Designing a Minibinder Against a Rhodanese-like Protein

A tryptophan on a loop offers its broad indole ring to an approaching binder, along with a nitrogen that can donate a hydrogen bond. It belongs to our target, a rhodanese-like domain-containing protein from Actinomycetota.

Target sequence: MTDWEHPADAATAAGYFSARLACETDCADVAVARADPDLGGRLVVIDARSADAYAAGHLPGAVRLPEPTVESLAAFGDDALLVTYCWGPHCNGATKLASRIAALGFGVREMLGGVWGWQQEGFELETQS

Starting binder, 63 residues: MPYEDFDKLSYEELKELLREYDAFFIYLQKKGIEAWSSEEQKKFREYFHNYYLVEDRIDEMEQ

The two are predicted to dock like this:
């Protein structure tokens, strides 16, 4: 149960929420970045879902990277802006993939909301065929 | 009620369960949210909640 009378101290909360802001993004921000002439070409949106889910519909331009390596990540270029996503808020596949990417030394953000959030914003998916 | 469920399942059974969840989500994605029945909405909420729990259990086994 939430202990409403005893939130975390301010320094702890500031650190935690600052880290979240640095590591997360949302569907609207990704859509804007995709359309941006300076950011769009740098954005690498990585679908953490299964191959079948990806084939059935994914964010425009998204790729799969089930086994990230230093070589495969470096191949995206030095200025790449890496973003992971999954189905939605309770799917931890995007978080796990982001953790692996970060452990290899690369910057990364997770897009909150996943495919469900993307569609709820009214944005379209693409298919491989 | 316990999660008889995830603690008693093998690694392969947990992986299969995630595939079942994905198949249902793909079905719902294609159908479109405005067309979901009330039963489908209820099952969606259950599967959505359980997805994270099953992933966590798999993570523990993959250490």
């Amino acid at each position: 149960m939430t202990d409403w009378e005893h939130p975390a101290d301010a320094a702890t909360a500031a650190g935690y929420f600052s880290a979240r802001l640095a590591c997360e993004t949302d569907c609207a921000d990704v859509a804007v970045a995709r359309a941006d002439p300076d950011l769009g070409g740098r954005l690498v949106v990585i679908d953490a879902r299964s191959a079948d889910a990806y084939a059935a519909g994914h964010l425009p331009g998204a790729v799969r990277l089930p086994e990230p390596t230093v070589e495969s990540l470096a191949a995206f270029g030095d200025d790449a802006l890496l973003v992971t996503y999954c189905w939605g808020p309770h799917c931890n596949g995007a978080t796990k993939l982001a953790s692996r990417i970060a452990a290899l030394g690369f910057g990364v953000r997770e897009m909150l909301g996943g495919v469900w959030g993307w569609q709820q914003e009214g944005f379209e998916l693409e298919t491989q065929s | 009620m316990p999660y008889e469920d995830f603690d008693k399942l093998s690694y392969e059974e947990l992986k299969e369960l995630l595939r079942e969840y994905d198949a249902f989500f793909i079905y719902l994605q294609k159908k479109g949210i405005e067309a979901w029945s009330s039963e489908e909405q209820k099952k969606f909420r259950e599967y959505f909640h359980n997805y994270y729990l099953v992933e966590d259990r798999i993570d523990e086994m993959e250490q």

That tryptophan is target W87, and a second, target W116, sits in a helix. The binder's helix 1 lays D22, F25, I26 and Q29 across this region, while helix 2 runs along the target's G88 to C91 loop to reach target N92 and K96. All structures and outcomes here are computed, and none is confirmed by experiment.

Each trial mutates the baseline, meaning the best design so far. Residues belong to the binder unless marked as the target's.

1. Q: Should D22A, F25Y and L28A go into the affinity-maturation round? A: No; they are predicted to undermine binding. In helix 1, D22 hydrogen-bonds to target S50 and W87, F25 rests against both target tryptophans, and L28 grazes target W116. The variant cannot be placed reliably, and we cannot tell which mutation is responsible.

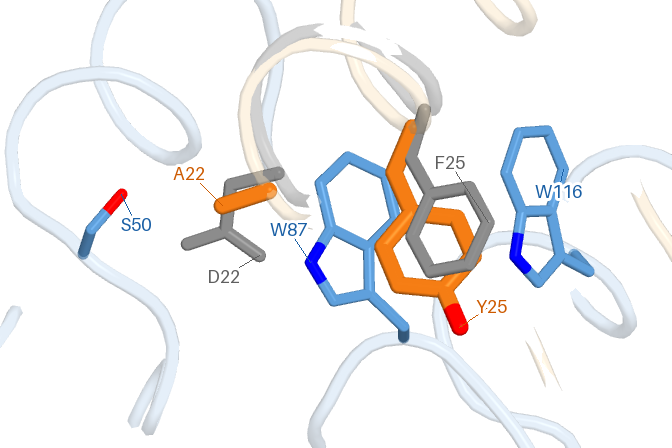
F25Y and D22A are overlaid on the baseline pose, with old side chains gray, new ones orange, and target S50, W87 and W116 blue. In every panel, a dashed line is a polar contact in that particular model; some don't hold up in repeat predictions, and the text doesn't count them.

2. Q: Does E34F make this binder stickier? A: No, it is modelled as about equally sticky. This loop position goes from no lasting contact to brushing target Q119 and Q120. Elsewhere, Q29 gains contacts with target G57 and W87, while Y51 leaves target W87. The baseline stays.

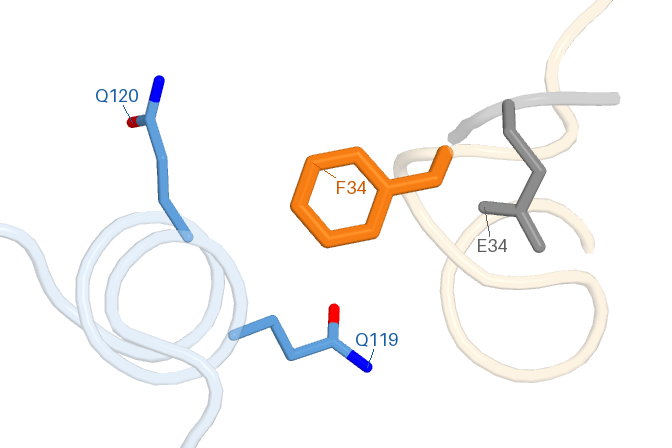
E34F is shown with target Q119 and Q120.

3. Q: True or false: D22Y, F44L and D59Q would favor binding. A: False; they are predicted to disfavor it. They replace the hydrogen-bonding aspartate of helix 1 and, in helix 2, a ring against target W116 and a salt bridge partner for target K96. No dependable complex emerges, and any of these changes could contribute.

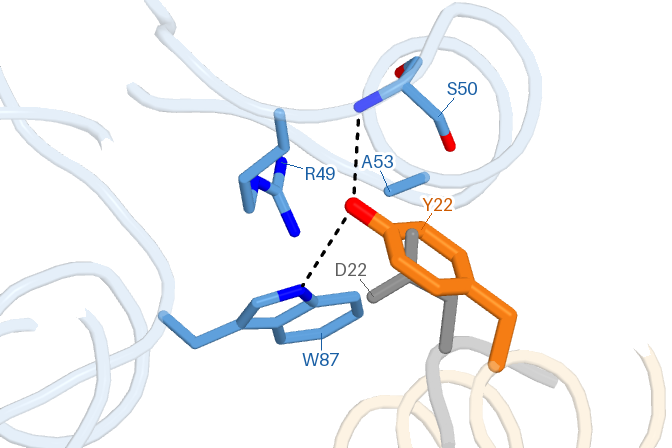
D22Y is shown with target R49, S50, A53 and W87.

4. Q: Should D22T go forward on its own? A: No; predicted binding weakens, and the binder's placement becomes uncertain. Threonine can form hydrogen bonds, but it is uncharged and branches close to the backbone. We can infer that aspartate's carboxylate better suits the spot beside target S50 and W87.

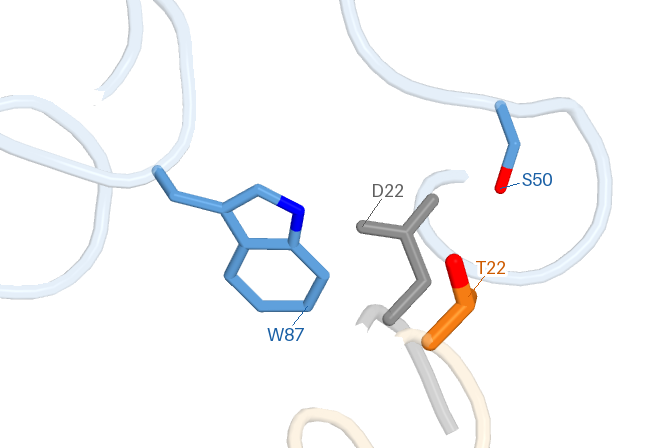
D22T appears beside target S50 and W87.

5. Q: Does I26D make the binder stickier? A: No, it is expected to be less sticky. From helix 1, I26 nestles against target D52, A53, A56 and W87. The variant finds no convincing fit, plausibly because it brings a negative charge onto a mostly nonpolar patch, next to the target's own aspartate.

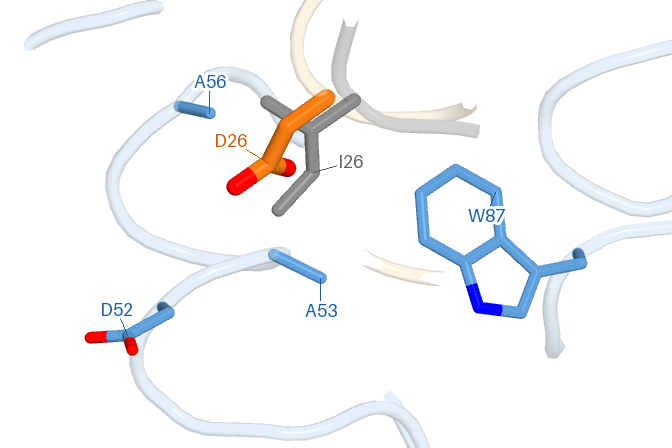
I26D is shown with target D52, A53, A56 and W87.

6. Q: True or false: L28D, F44S and F48Y would favor binding. A: False; computed binding is weaker. All three original residues touch target W116, L28 only lightly, and F48 in helix 2 also meets target G88, P89 and H90. Less nonpolar cover for that tryptophan may be the cause, but there is no trustworthy new structure to check.

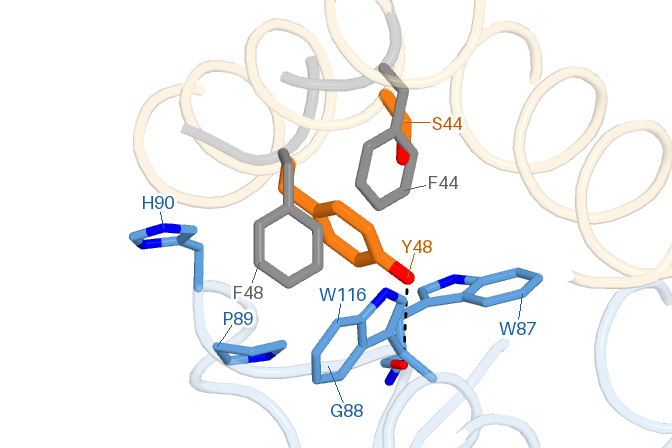
F48Y and F44S appear with target W87, G88, P89, H90 and W116.

7. Q: Should Q29V, E55K and E62F go into the next round? A: No; they are predicted to hurt binding. Q29 hydrogen-bonds to the backbone of target A56, and E55 to that of target N92, while E62 has no regular partner. Valine's side chain cannot hydrogen-bond, and lysine reverses the charge near target K96. Either might explain why the variant has no clear docking position.

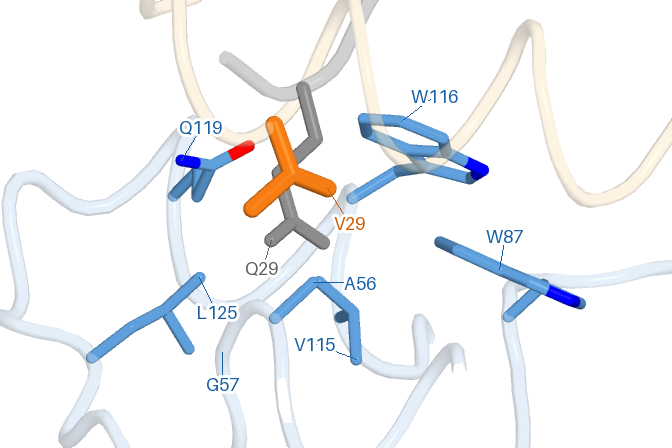
Q29V is shown with target A56, G57, W87, V115, W116, Q119 and L125.

8. Q: Does F48S make the binder stickier? A: Yes, far stickier in the prediction. Phenylalanine presses against target G88, P89, H90 and W116, whereas serine touches only target H90. Fewer contacts do not by themselves explain the gain. Perhaps the large ring crowds the target loop and a small residue lets helix 2 settle. F48S joins the baseline.

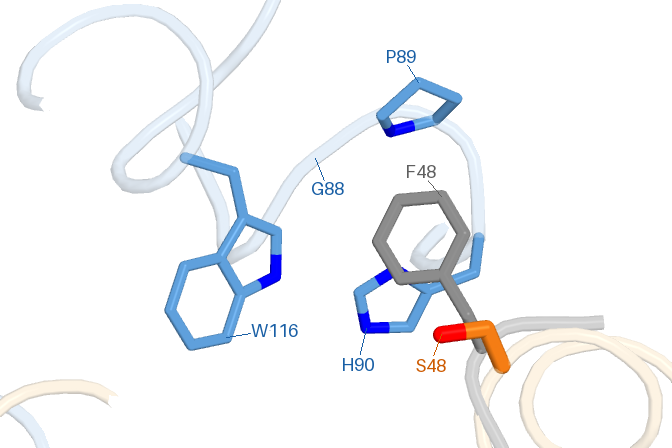
F48S appears with target G88, P89, H90 and W116.

9. Q: True or false: relative to this baseline, D22Y and D56E would favor binding. A: False; they are predicted to disfavor it strongly. D22 hydrogen-bonds to target W87, while D56 in helix 2 only skims target N92 and K96. The variant cannot be positioned with confidence. Trial 4 makes the loss of D22 the likelier cause, although D56E may contribute.

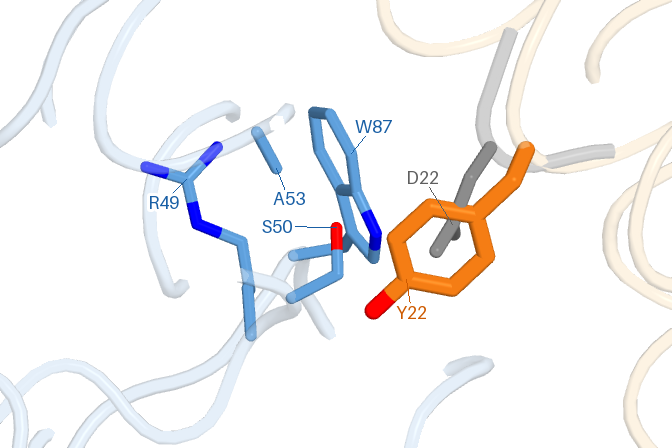
D22Y is drawn beside target R49, S50, A53 and W87.

10. Q: Should D59L be carried forward? A: No; modelled binding declines. Near the end of helix 2, leucine still lies against target K96 but cannot form aspartate's salt bridge. Since the packing survives, the charge is probably what matters.

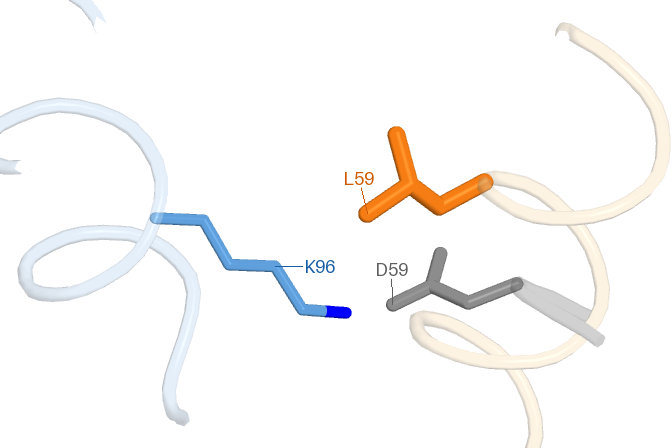
D59L is shown with target K96.

11. Q: Do I26P and Q29S make the binder stickier? A: No, it is computed to be far less sticky. I26 covers the patch around target A53, and Q29 now hydrogen-bonds to target R49 as well as target A56. Proline may distort helix 1, and serine may be too short to reach those partners. With no reliable complex, both remain conjectures.

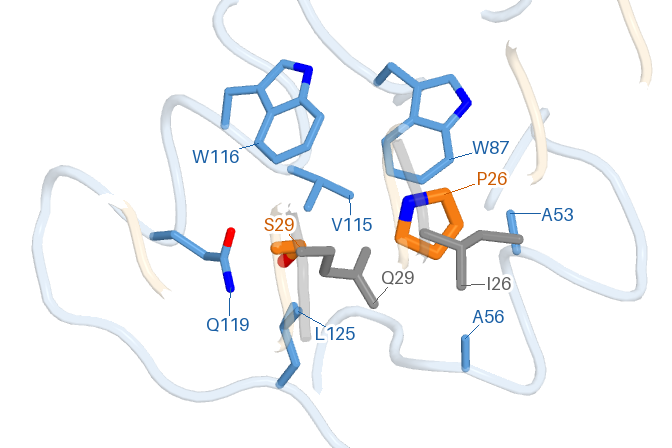
Q29S and I26P are overlaid on the baseline pose with target A53, A56, W87, V115, W116, Q119 and L125.

12. Q: True or false: I26V and Y52D would favor binding. A: False; predicted binding is about unchanged. Valine loses target D52 but keeps target A53, A56 and W87, suggesting that a smaller nonpolar residue can serve. In helix 2, position 52 trades a backbone hydrogen bond with target H90 for a hydrogen bond to target N92. Loop residue I33 also settles against target Q120. Neither mutation is kept.

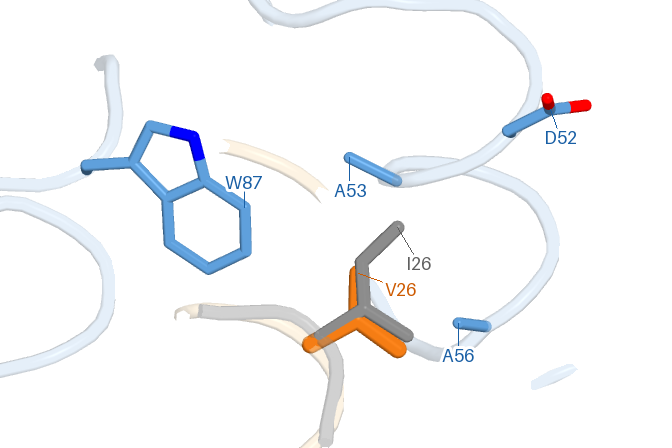
I26V appears with target D52, A53, A56 and W87.

13. Q: Should F25P go into the affinity-maturation round? A: It is optional; modelled binding hardly changes. Proline keeps target W87 but loses target W116, and the binder shifts. D22 gives up its bond to target W87 and nears the like-charged target D52, while I26 and Q29 lose some packing. New contacts from I33 to target W116 and Q120 may compensate. The baseline retains F25.

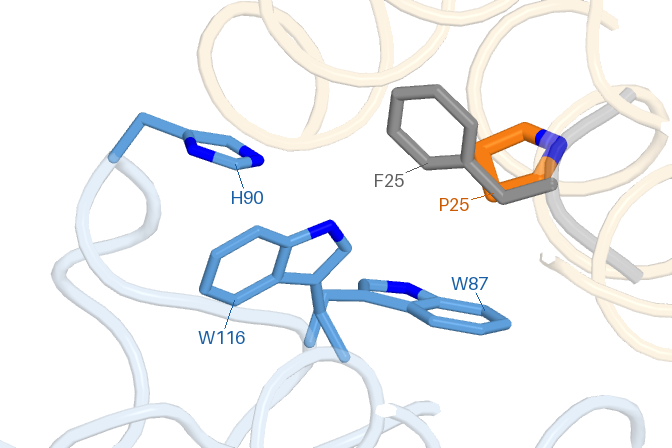
F25P is shown with target W87, H90 and W116.

14. Q: Does E55I make the binder stickier? A: No, it is predicted to be less sticky. Glutamate reaches from helix 2 to hydrogen-bond with the backbone of target N92, whereas isoleucine merely grazes target C91, N92 and K96. Such light contact apparently cannot replace the bond.

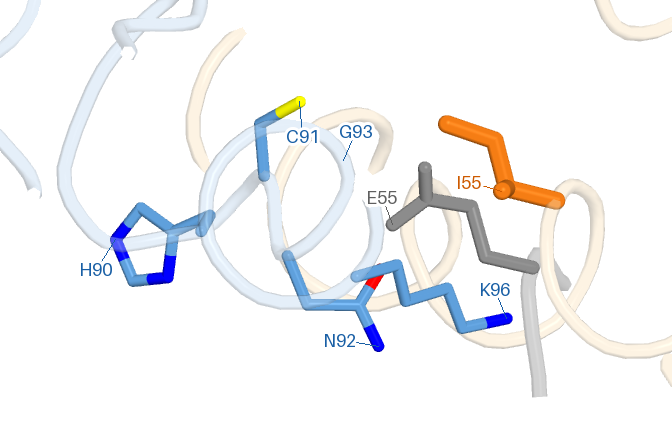
E55I appears with target H90, C91, N92, G93 and K96.

15. Q: True or false: F25I and S48L would favor binding. A: False; expected binding falls sharply, and no credible complex forms. F25I removes a ring that contacts both target tryptophans, and S48L restores bulk beside target H90. Because position 25 tolerates proline, crowding at 48 is a tempting explanation, but this trial does not isolate it.

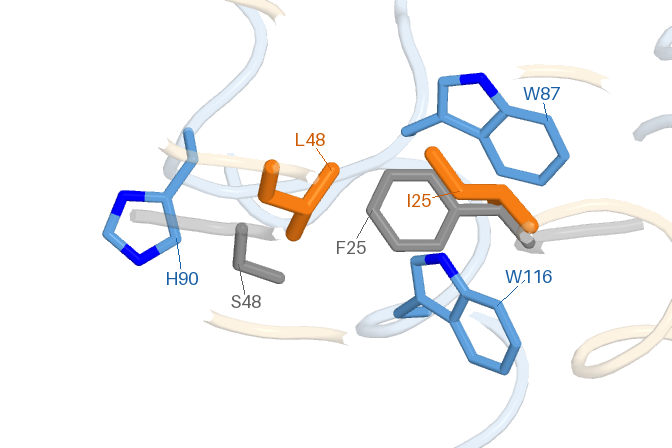
F25I and S48L are shown with target W87, H90 and W116.

16. Q: Should Q29V, I33L and S48H go forward? A: No; they are predicted to undermine binding severely. I33 only brushes target Q120, so suspicion falls on replacing Q29, which bonds to target R49 and A56, and on enlarging S48 beside target H90. The variant's placement is too uncertain to reveal new contacts.

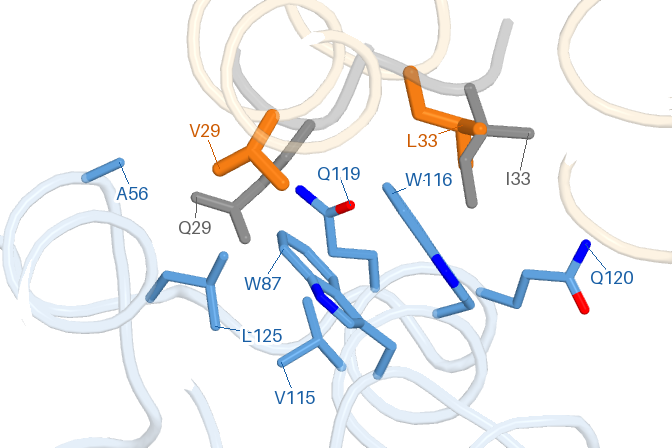
Q29V and I33L appear with target A56, W87, V115, W116, Q119, Q120 and L125.

17. Q: Do Y51N and E55L make the binder stickier? A: No, it is modelled as less sticky. In helix 2, Y51 leans on target W87 and C91, while asparagine scarcely reaches target H90. Leucine loses the bond to the backbone of target N92 and only skims target N92 and K96. This echoes trial 14, though the missing ring may also matter.

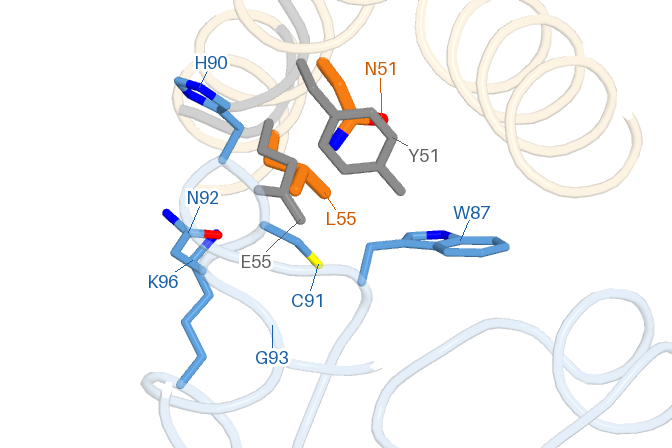
E55L and Y51N are shown with target W87, H90, C91, N92, G93 and K96.

18. Q: True or false: Y52R and D56N would favor binding. A: True, according to the prediction. Position 52 exchanges its backbone hydrogen bond with target H90 for a bond to the backbone of target P89. Position 56 goes from faint contact with target N92 and K96 to a hydrogen bond with target N92. Either change may improve the polar fit, and both join the baseline.

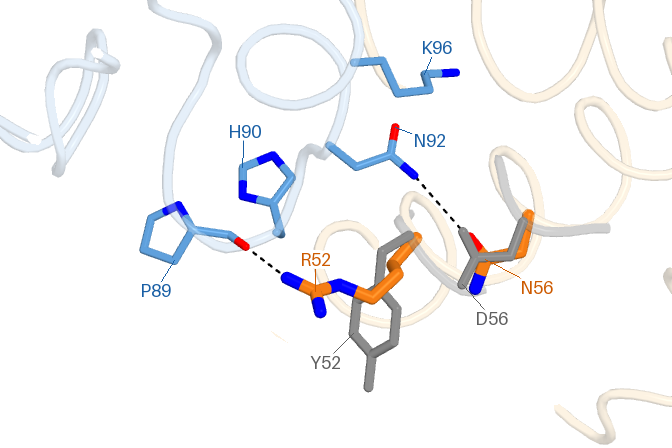
Y52R and D56N appear with target P89, H90, N92 and K96.

19. Q: Should E34F, R45E and Y51F go into the affinity-maturation round? A: Yes; they are predicted to boost binding. F34 gives the binder's loop a new contact with target Q120. F51 keeps target H90 and C91 but leaves target W87, and D59 gains a hydrogen bond to target N92. Position 45 in helix 2 has no lasting contact before or after. E34F alone makes little difference in trial 2, on an earlier baseline, so we cannot assign the credit. All three are kept.

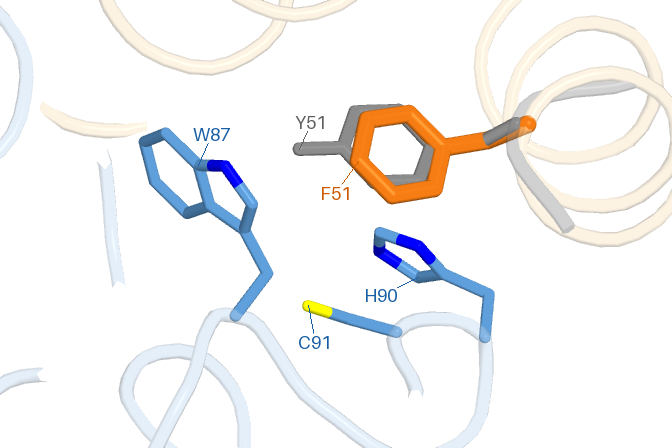
Y51F is shown with target W87, H90 and C91.

The best design carries E34F, R45E, F48S, Y51F, Y52R and D56N. It is predicted to bind far better than the start, with a confidently modelled interface.

Final sequence: MPYEDFDKLSYEELKELLREYDAFFIYLQKKGIFAWSSEEQKKFEEYSHNFRLVENRIDEMEQ

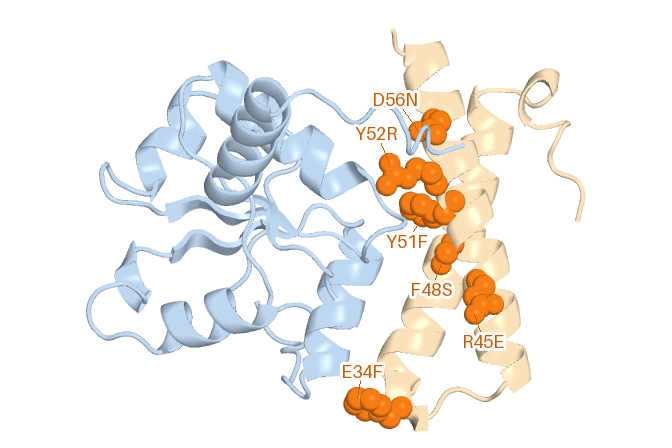
The final complex shows the target in pale blue and the binder in pale orange, with side chains that differ from the start as orange spheres.

So what does this target want? On helix 1, the predictions favor aspartate at 22 for target S50 and W87, a nonpolar isoleucine or valine at 26, and glutamine at 29 to bond with target R49 and the backbone of target A56. F25 spans both target tryptophans, although proline is tolerated there. I33, W36 and F44 supply nonpolar cover for target W116.

On helix 2, the predictions favor a small serine at 48 beside target H90, the clearest single gain. They also favor glutamate at 55 for the backbone of target N92 and aspartate at 59 for target K96. Phenylalanine at 51, arginine at 52 and asparagine at 56 are supported only in combinations, as are F34 and E45.

The predictions argue against replacing D22, putting a negative charge at 26, or trading the carboxylates at 55 and 59 for nonpolar side chains. They also discourage bulk at 48 and, more tentatively, a shorter side chain at 29.